Engineer: The surface this antibody Fv covers is a set of loops and one face of a helix on a U-box domain-containing protein from Adineta steineri.

The target sequence is: MENFKSLTCPITLARFIEPVIGSDCHTYERSAIVEWLQKHQTSPMTCQLMSIDSLRPNLAIKNLIDEISEITKTHQNSIPTDITPQIISDRPPPIPPRQSSKSINLDFR

The starting Fv is: VH: QITLKESGPTLVKPTQTLTLTCTVSGFSVDPAIINWIRQPPGKALEWLGVITILSTPYYNAAFMSRLTITKDNSKNQVVLTMNNMDPVDTATYYCARLVLIDGGNGLAYWGQGTLVTVSS VL: DIQMTQSPSSLSASVGDRVTITCKASQDIGTNLAWYQQKPGKAPKLLIYDASSRHTGVPDRFSGSGYGTDFTFTISSLQPEDIATYFCQQNDGPIMTFGQGTKLEIK

Modelled complex:
């Protein structure tokens, strides 16, 4: 059984909803990294120059998040050892469906 | 080298306001995520709050009405303010930096801690 | 806030024993769990992050596992220097929670 790791934004500390990758090769929540780059012209991880125009959707992570979300909806109340379509190798367990409550908390600000 | 240091030690009277300063070195506080944690003598760690790289604070609900966490980028410091101190708030107070590691996170750097005593 | 229930609260074991400590979250936190070691008079030290990943320099006798609400920390062969209090911590989102701790003693 492969395990999935939780996929969380370094800025919001919450699980990704709209992951984007920067020219620094780090993935961020779009709204959070855009807010950072409006005040700074550098990567929060490397301190090297980075612009909003360099951000690209991280489709690999977005597809993984969406796939895990669909599996969770299909197997509500299922034991977490279900079969998951995965990219090859031993992986962390499936990500649970709680992601939306974390996003709501972050929107308080 | 990366270091964090809490101000103090501090003696505070009941009802007074505690102010602690975490001075960081070896990194800029601006893009840093700094947590405050306390530990009463002989007891468990208690998470108090965090301030994010966007300078947004989040607090433990049990302390939220008494806490304020702010960044001072010009001094490379994070400041904790806790109102209406009581003897049960006597503890060692830590600041700690959250580090992002392979898509996860953890409190990898801690200050040495500072004793806060609340007594008449 | 998410509550973390850690057990046992204290534990005695012999050198060489396999030691297991558990944490249970009040709601599903995925793999967003860390484990810390604290020796008397010292700040905590990060051992495990993201449920199962060892932090740099942590001996491989320390391991973690779990997903969702149930998590396990294991010392595969207890050493004398492992006397400490161990804490789990959930970090699923910006509001974090420590377990109550487990004091580990050597018989």
């Amino acid at each position: 059984m492969e395990n999935f790791k939780s996929l969380t934004c370094p800025i919001t500390l919450a699980r990704f909803i709209e992951p984007v990758i920067g020219s620094d090769c780090h993935t961020y929540e779009r709204s959070a990294i855009v807010e950072w780059l409006q005040k700074h012209q550098t990567s929060p991880m490397t301190c090297q120059l980075m612009s909003i125009d360099s951000l690209r959707p991280n489709l690999a992570i977005k597809n993984l998040i969406d796939e895990i979300s669909e599996i969770t909806k299909t197997h509500q109340n299922s034991i977490p050892t279900d079969i998951t379509p995965q990219i090859i190798s031993d992986r962390p367990p499936p990500i649970p469906p709680r992601q939306s409550s974390k996003s709501i908390n972050l929107d308080f600000r | 080298q990366i270091t964090l240091k809490e101000s103090g030690p501090t003696l505070v009277k009941p009802t007074q306001t505690l102010t602690l300063t975490c001075t960081v070195s070896g990194f800029s506080v601006d893009p840093a995520i700094i947590n405050w944690i306390r530990q009463p003598p002989g007891k468990a760690l208690e998470w108090l709050g965090v301030i994010t790289i966007l300078s947004t604070p989040y607090y433990n609900a049990a302390f939220m009405s008494r806490l304020t966490i702010t960044k001072d980028n010009s001094k490379n410091q994070v400041v904790l303010t806790m109102n209406n101190m009581d003897p049960v708030d006597t503890a060692t107070y830590y600041c700690a930096r959250l580090v992002l590691i392979d898509g996860g996170n953890g409190l990898a750097y801690w200050g040495q801690g500072t004793l806060v005593t609340v007594s008449s | 806030d998410i509550q973390m229930t850690q057990s046992p609260s204290s534990l005695s074991a012999s050198v060489g024993d396999r030691v297991t400590i558990t944490c249970k979250a009040s709601q599903d936190i995925g793999t967003n769990l860390a484990w810390y070691q604290q020796k008397p008079g010292k700040a905590p030290k990060l051992l495990i992050y993201d449920a199962s990943s060892r932090h740099t320099g942590v001996p491989d006798r320390f391991s973690g596992s779990g997903y969702g609400t149930d998590f396990t920390f294991t010392i595969s062969s207890l050493q004398p220097e492992d006397i400490a209090t161990y804490f789990c911590q959930q970090n699923d989102g910006p509001i974090m929670t420590f377990g109550q701790g487990t004091k580990l003693e050597i018989k």

How do they meet?

Analyst: Every structure and binding outcome here is a computational estimate, with nothing measured. Binder residues carry H: or L: for the heavy or light chain, target residues have no prefix, and numbering is sequential along each chain.

The heavy chain lies against a largely hydrophobic surface that includes P10, I11, L13, W36, P44 and M45. The light chain makes polar contacts with K5, S6, R15 and the backbone of L13. Each candidate is compared with the incumbent, the best design so far.

Engineer: H:I53, in CDR-H2, rests against I11, W36 and P44. What does H:I53F do?

Analyst: It is inferior by the score, so the start remains the incumbent. No reliable pose emerges. A rigid phenyl ring may fit poorly where a compact, branched side chain sits.

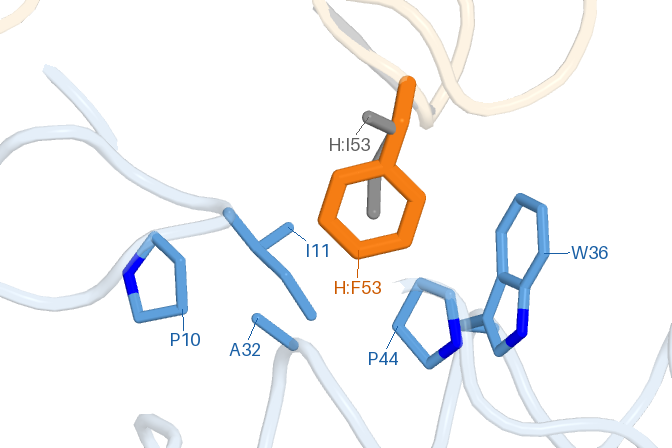
H:I53F is overlaid on the earlier pose near I11, W36 and P44, with the old side chain gray, the new one orange and target residues blue. Each close-up shows one of several predicted models, with close polar atoms joined by dashes; only those that persist from model to model count as bonds in the text.

Engineer: H:D30 in CDR-H1 hydrogen-bonds to H40, and H:N105 in CDR-H3 grazes L13. How about H:D30E with H:N105F?

Analyst: The pair is superior by the score and becomes the incumbent. H:E30 keeps the hydrogen bond and also lies against W36 and H40, while H:F105 covers T8, P10 and L13. The pose shifts, bringing H:P31 onto P44 and L:P94 onto L13, and L:T31 loses its hydrogen bonds to S6. Longer reach and more buried nonpolar surface probably help, though neither mutation can be credited alone.

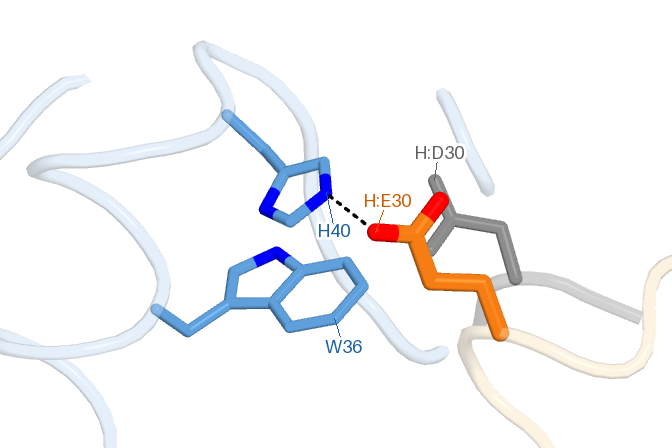
H:D30E is shown with W36 and H40.

Engineer: L:T31, in CDR-L1, now has no stable contact. What comes of L:T31D?

Analyst: It is about level by the score and is not kept. The pose moves and the aspartate only brushes K5, perhaps too loosely for the opposite charges to matter.

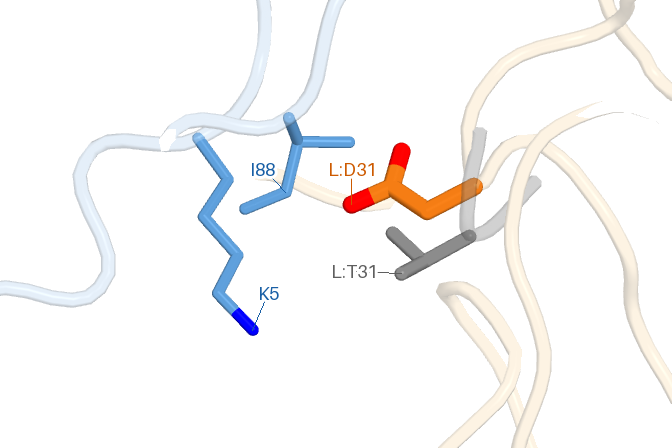
L:T31D appears with K5 and I88.

Engineer: H:L54 in CDR-H2 sits among I11, A32, E35 and W36. And if the mutation is H:L54Y?

Analyst: That candidate is far inferior by the score, and the incumbent stands. Its placement on the target is uncertain. Tyrosine may be too long and flat for the space leucine fills beside the helix.

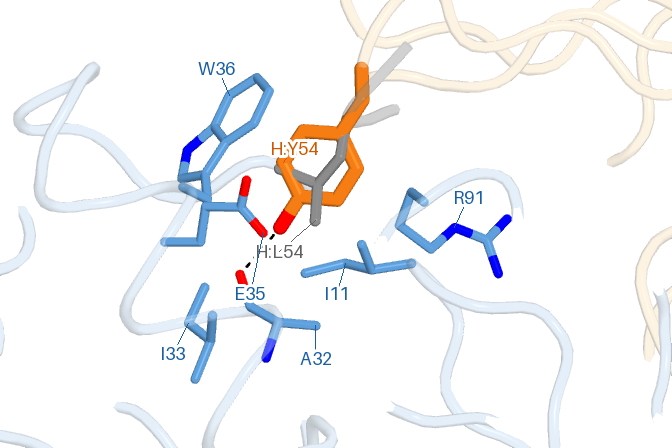
H:L54Y is drawn with target residues including I11, A32, E35 and W36.

Engineer: In CDR-H3, H:L98 contacts L13 and H:G103 just reaches S6. What about H:L98I plus H:G103S?

Analyst: The score hardly changes, so neither carries forward. In a shifted pose, H:I98 has no lasting contact and H:S103 skims K5. Other residues around L13 may make up for the lost packing.

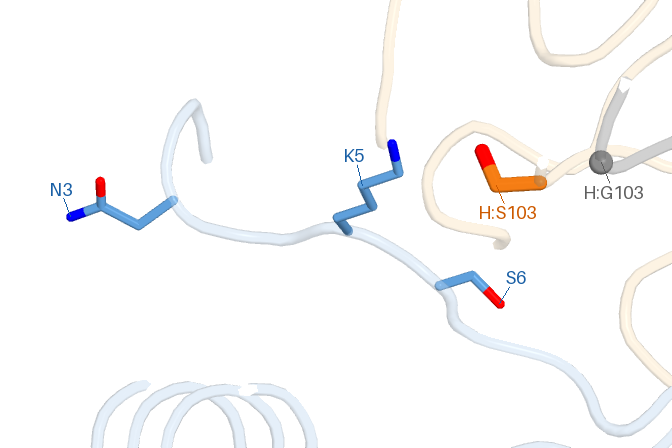
H:G103S is shown alongside N3, K5 and S6.

Engineer: L:I29 in CDR-L1 lightly touches R15, and L:G93 in CDR-L3 shares a backbone-to-backbone hydrogen bond with L13. How do L:I29T and L:G93F fare?

Analyst: By the score they are far inferior, and both are dropped. The prediction gives no dependable pose. Glycine may allow a close backbone approach that phenylalanine obstructs, but threonine could also disturb CDR-L1, and this candidate cannot separate the two.

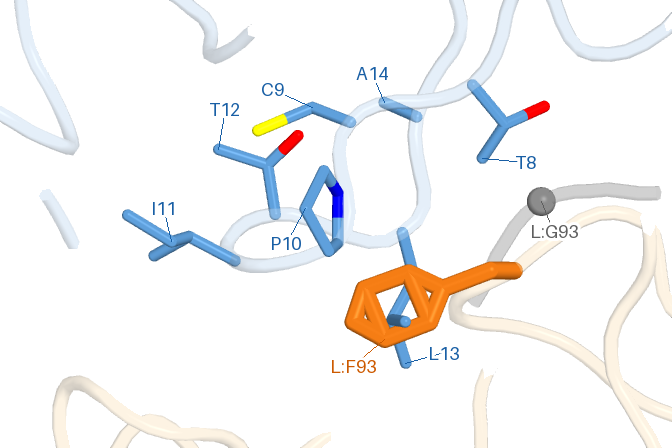
L:G93F is overlaid on the earlier pose beside the target stretch from T8 to A14.

Engineer: H:T52, in CDR-H2, leans on L13 in the incumbent. What happens with H:T52Y?

Analyst: It is inferior by a wide margin on the score, so threonine stays. The binder cannot be placed with confidence, and a plausible cause is too little room for a large ring next to L13.

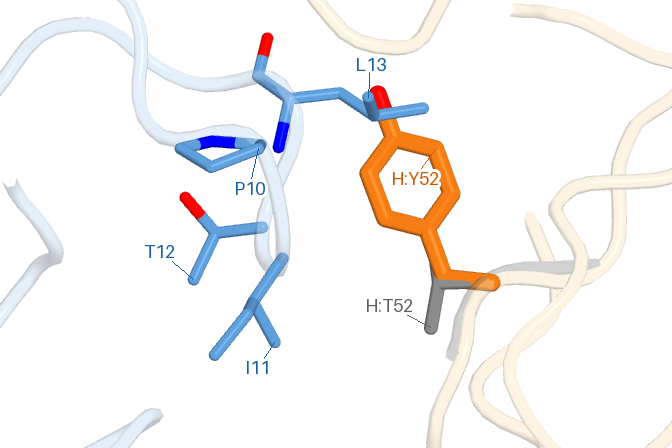
H:T52Y is laid onto the earlier pose with P10, I11, T12 and L13.

Engineer: H:Y59, also in CDR-H2, makes no consistent contact. Does H:Y59L matter?

Analyst: The candidate roughly ties by the score and is set aside. Although the pose shifts, leucine finds no steady partner either, which suggests this position contributes little to the interface.

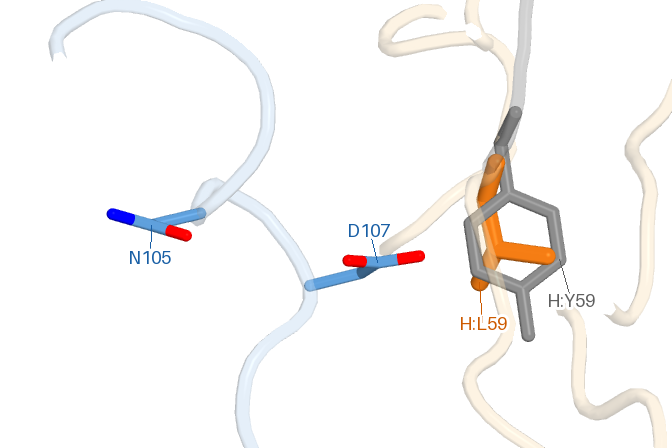
H:Y59L is pictured with target residues N105 and D107.

Engineer: H:I53 still contacts I11, W36 and P44, and L:D92 in CDR-L3 forms a salt bridge with R15. What of H:I53L together with L:D92Y?

Analyst: Far inferior by the score, they leave the incumbent in place. There is no trustworthy pose to inspect. Tyrosine lacks the charge for the salt bridge, and leucine branches differently from isoleucine, so either or both could be responsible.

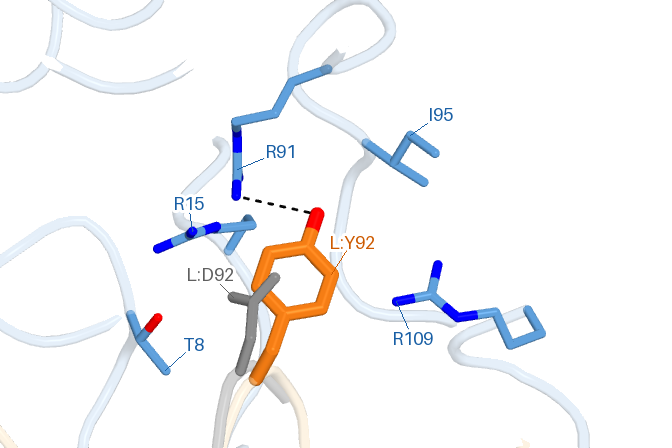
L:D92Y is shown with target residues including T8 and R15.

Engineer: H:L100 in CDR-H3 currently lies against M45. Where does H:L100F land?

Analyst: It is superior by the score and takes over as incumbent. The phenylalanine touches both P10 and M45, and as the pose adjusts, the backbone of L:D28 gains a hydrogen bond to R15. Aromatic rings pack well against proline and methionine, which likely explains why this single mutation helps.

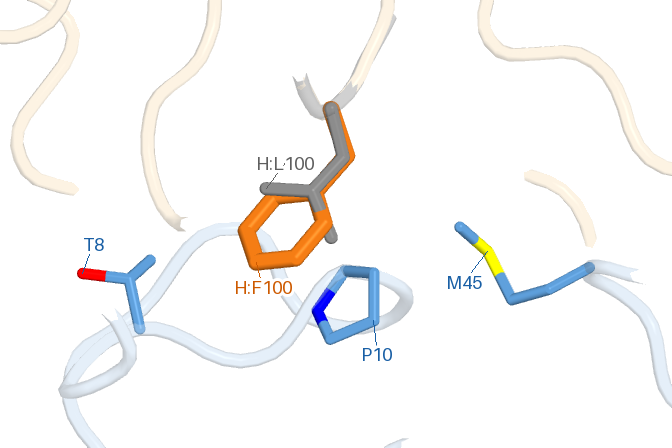
H:L100F appears with T8, P10 and M45, with the old binder laid onto the new pose.

Engineer: H:I33 in CDR-H1 touches L13, while L:D50 in CDR-L2 has only glancing contact with K5. What do H:I33T and L:D50F give?

Analyst: A candidate superior by the score, so both carry forward. H:T33 still meets L13, and L:F50 settles against F4. With the accompanying shift, L:T31 also reaches F4 and the backbone of H:G103 hydrogen-bonds to S6. Aromatic packing on F4 is a reasonable explanation, but the threonine's share is unknown.

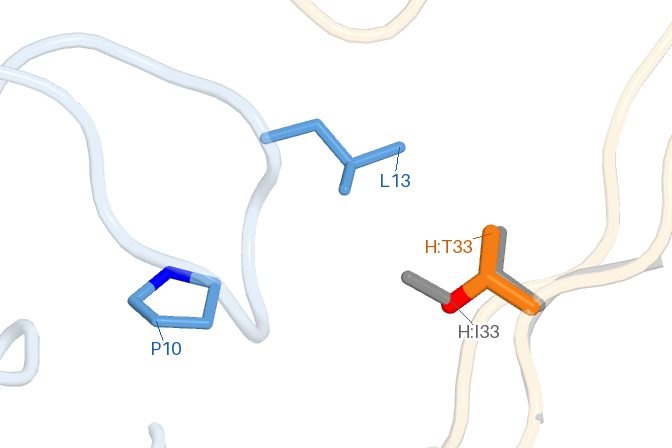
H:I33T is drawn beside P10 and L13.

Engineer: Back at H:I53, with its contacts to I11, W36 and P44, how does H:I53W compare?

Analyst: Tryptophan is inferior by the score, and isoleucine is retained. In a shifted pose it keeps those partners and adds P10 and M45, so the contacts alone don't explain the result. Taken with the phenylalanine and leucine candidates, it suggests that shape matters more here than size.

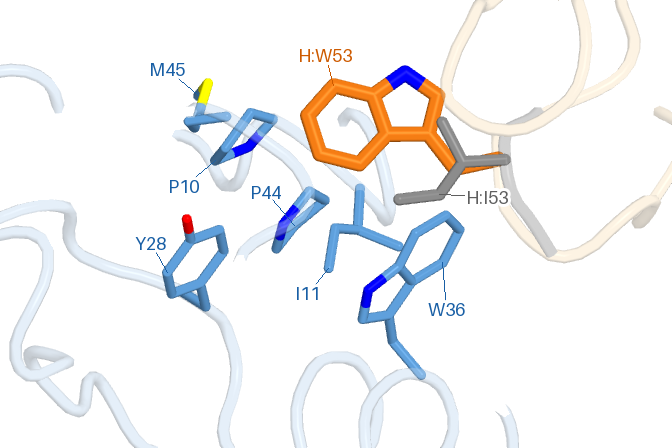
H:I53W is shown among P10, I11, Y28, W36, P44 and M45.

Engineer: L:N32 in CDR-L1 is in faint contact with T8, and L:F50 rests on F4. What follows from L:N32D with L:F50D?

Analyst: The score marks this pair as inferior, and neither is adopted. L:D32 still only brushes T8, while L:D50 forms a salt bridge with K5. The pose moves, and both the L:T31 contact with F4 and the H:G103 bond to S6 disappear. The salt bridge may be worth less than covering F4, although the added charge at L:32 could also cost something.

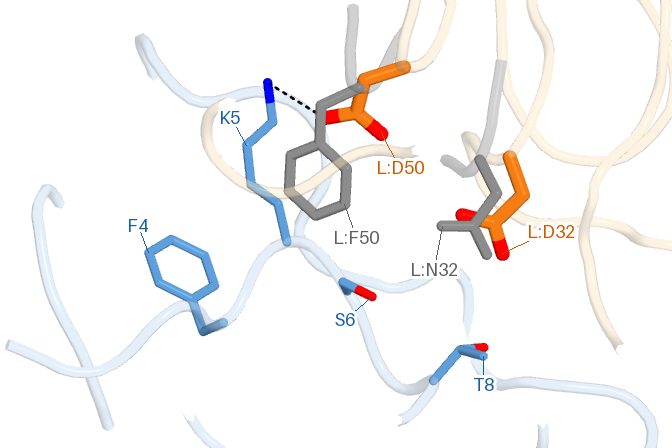
L:F50D and L:N32D appear with F4, K5, S6 and T8.

Engineer: H:L54 still sits against I11, A32, E35 and W36. How does H:L54Y behave in the present incumbent?

Analyst: Here too it is far inferior by the score, so leucine stays. This time there is a pose, a shifted one, in which tyrosine touches A32 and E35 and hydrogen-bonds to the A32 backbone. It gives up I11 and W36, and H:E30 stops packing against H40. The new bond apparently cannot repay the lost hydrophobic fit.

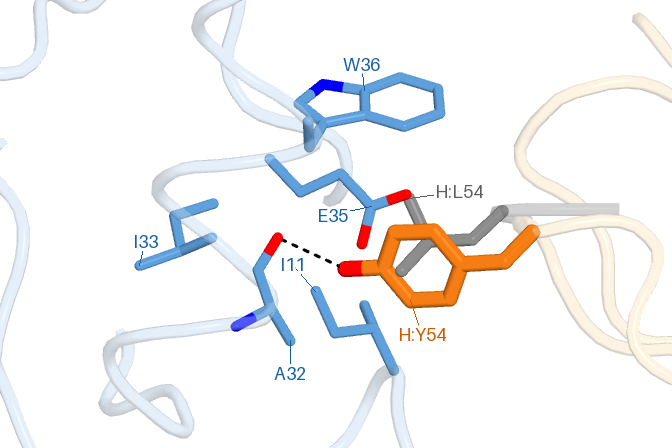
H:L54Y is pictured with target residues I11, A32, I33, E35 and W36.

Engineer: H:Y58 in CDR-H2 lies against Q99. What is the effect of H:Y58F?

Analyst: The two are about even by the score, and tyrosine is kept. Without the hydroxyl, the pose shifts and the ring has no steady contact, so the Q99 contact seems to count for little.

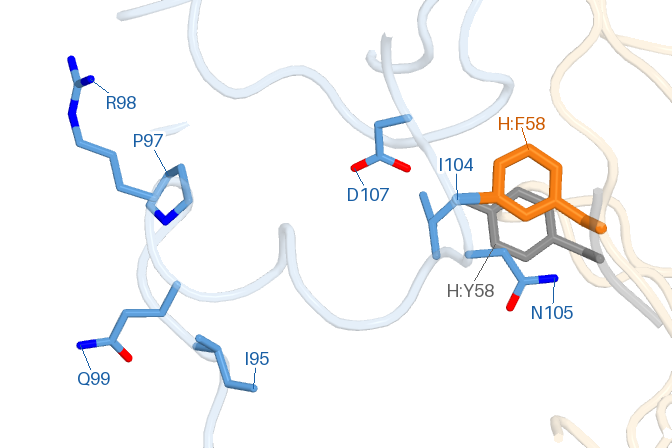
H:Y58F is shown with target residues including P97, R98 and Q99.

Engineer: Which design is best overall?

Analyst: The one carrying H:D30E, H:I33T, H:L100F, H:N105F and L:D50F. It is far superior to the start by the score, and its interface is predicted with confidence.

Its sequence is: VH: QITLKESGPTLVKPTQTLTLTCTVSGFSVEPATINWIRQPPGKALEWLGVITILSTPYYNAAFMSRLTITKDNSKNQVVLTMNNMDPVDTATYYCARLVFIDGGFGLAYWGQGTLVTVSS VL: DIQMTQSPSSLSASVGDRVTITCKASQDIGTNLAWYQQKPGKAPKLLIYFASSRHTGVPDRFSGSGYGTDFTFTISSLQPEDIATYFCQQNDGPIMTFGQGTKLEIK

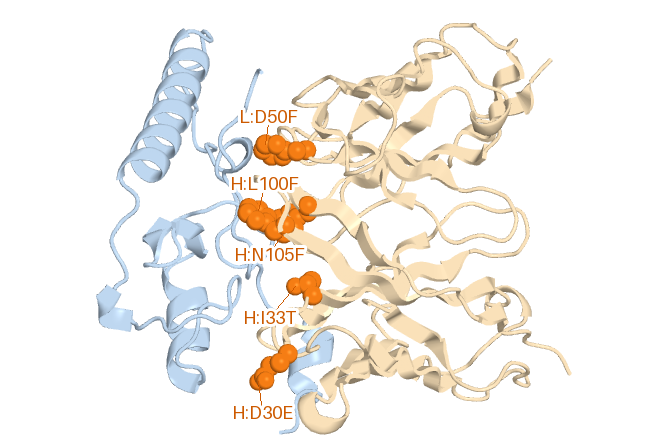
The whole final complex shows the target in pale blue and the binder in pale orange, with side chains that differ from the start as orange spheres.

Engineer: So what does this target want from a binder?

Analyst: The predictions favor aromatic rings over the target's loops: H:F100 on P10 and M45, H:F105 on T8, P10 and L13, and L:F50 on F4. Only H:F100 is supported by a mutation made alone. Around I11 and W36 they favor branched aliphatic side chains, isoleucine at H:53 and leucine at H:54.

The preferred design surrounds L13 with H:T33, H:V50, H:L98 and L:P94. It also has glutamate at H:30 for H40, aspartate at L:92 for R15, and glycine at L:93 for the backbone bond to L13, though the evidence for these three comes from paired mutations. The substitutions at L:31, H:58 and H:59 make little difference.

The predictions argue against aromatic bulk at H:52, H:53 and H:54, and less certainly at L:92 and L:93. They also disfavor giving up well-fitted hydrophobic packing for a single new hydrogen bond or salt bridge.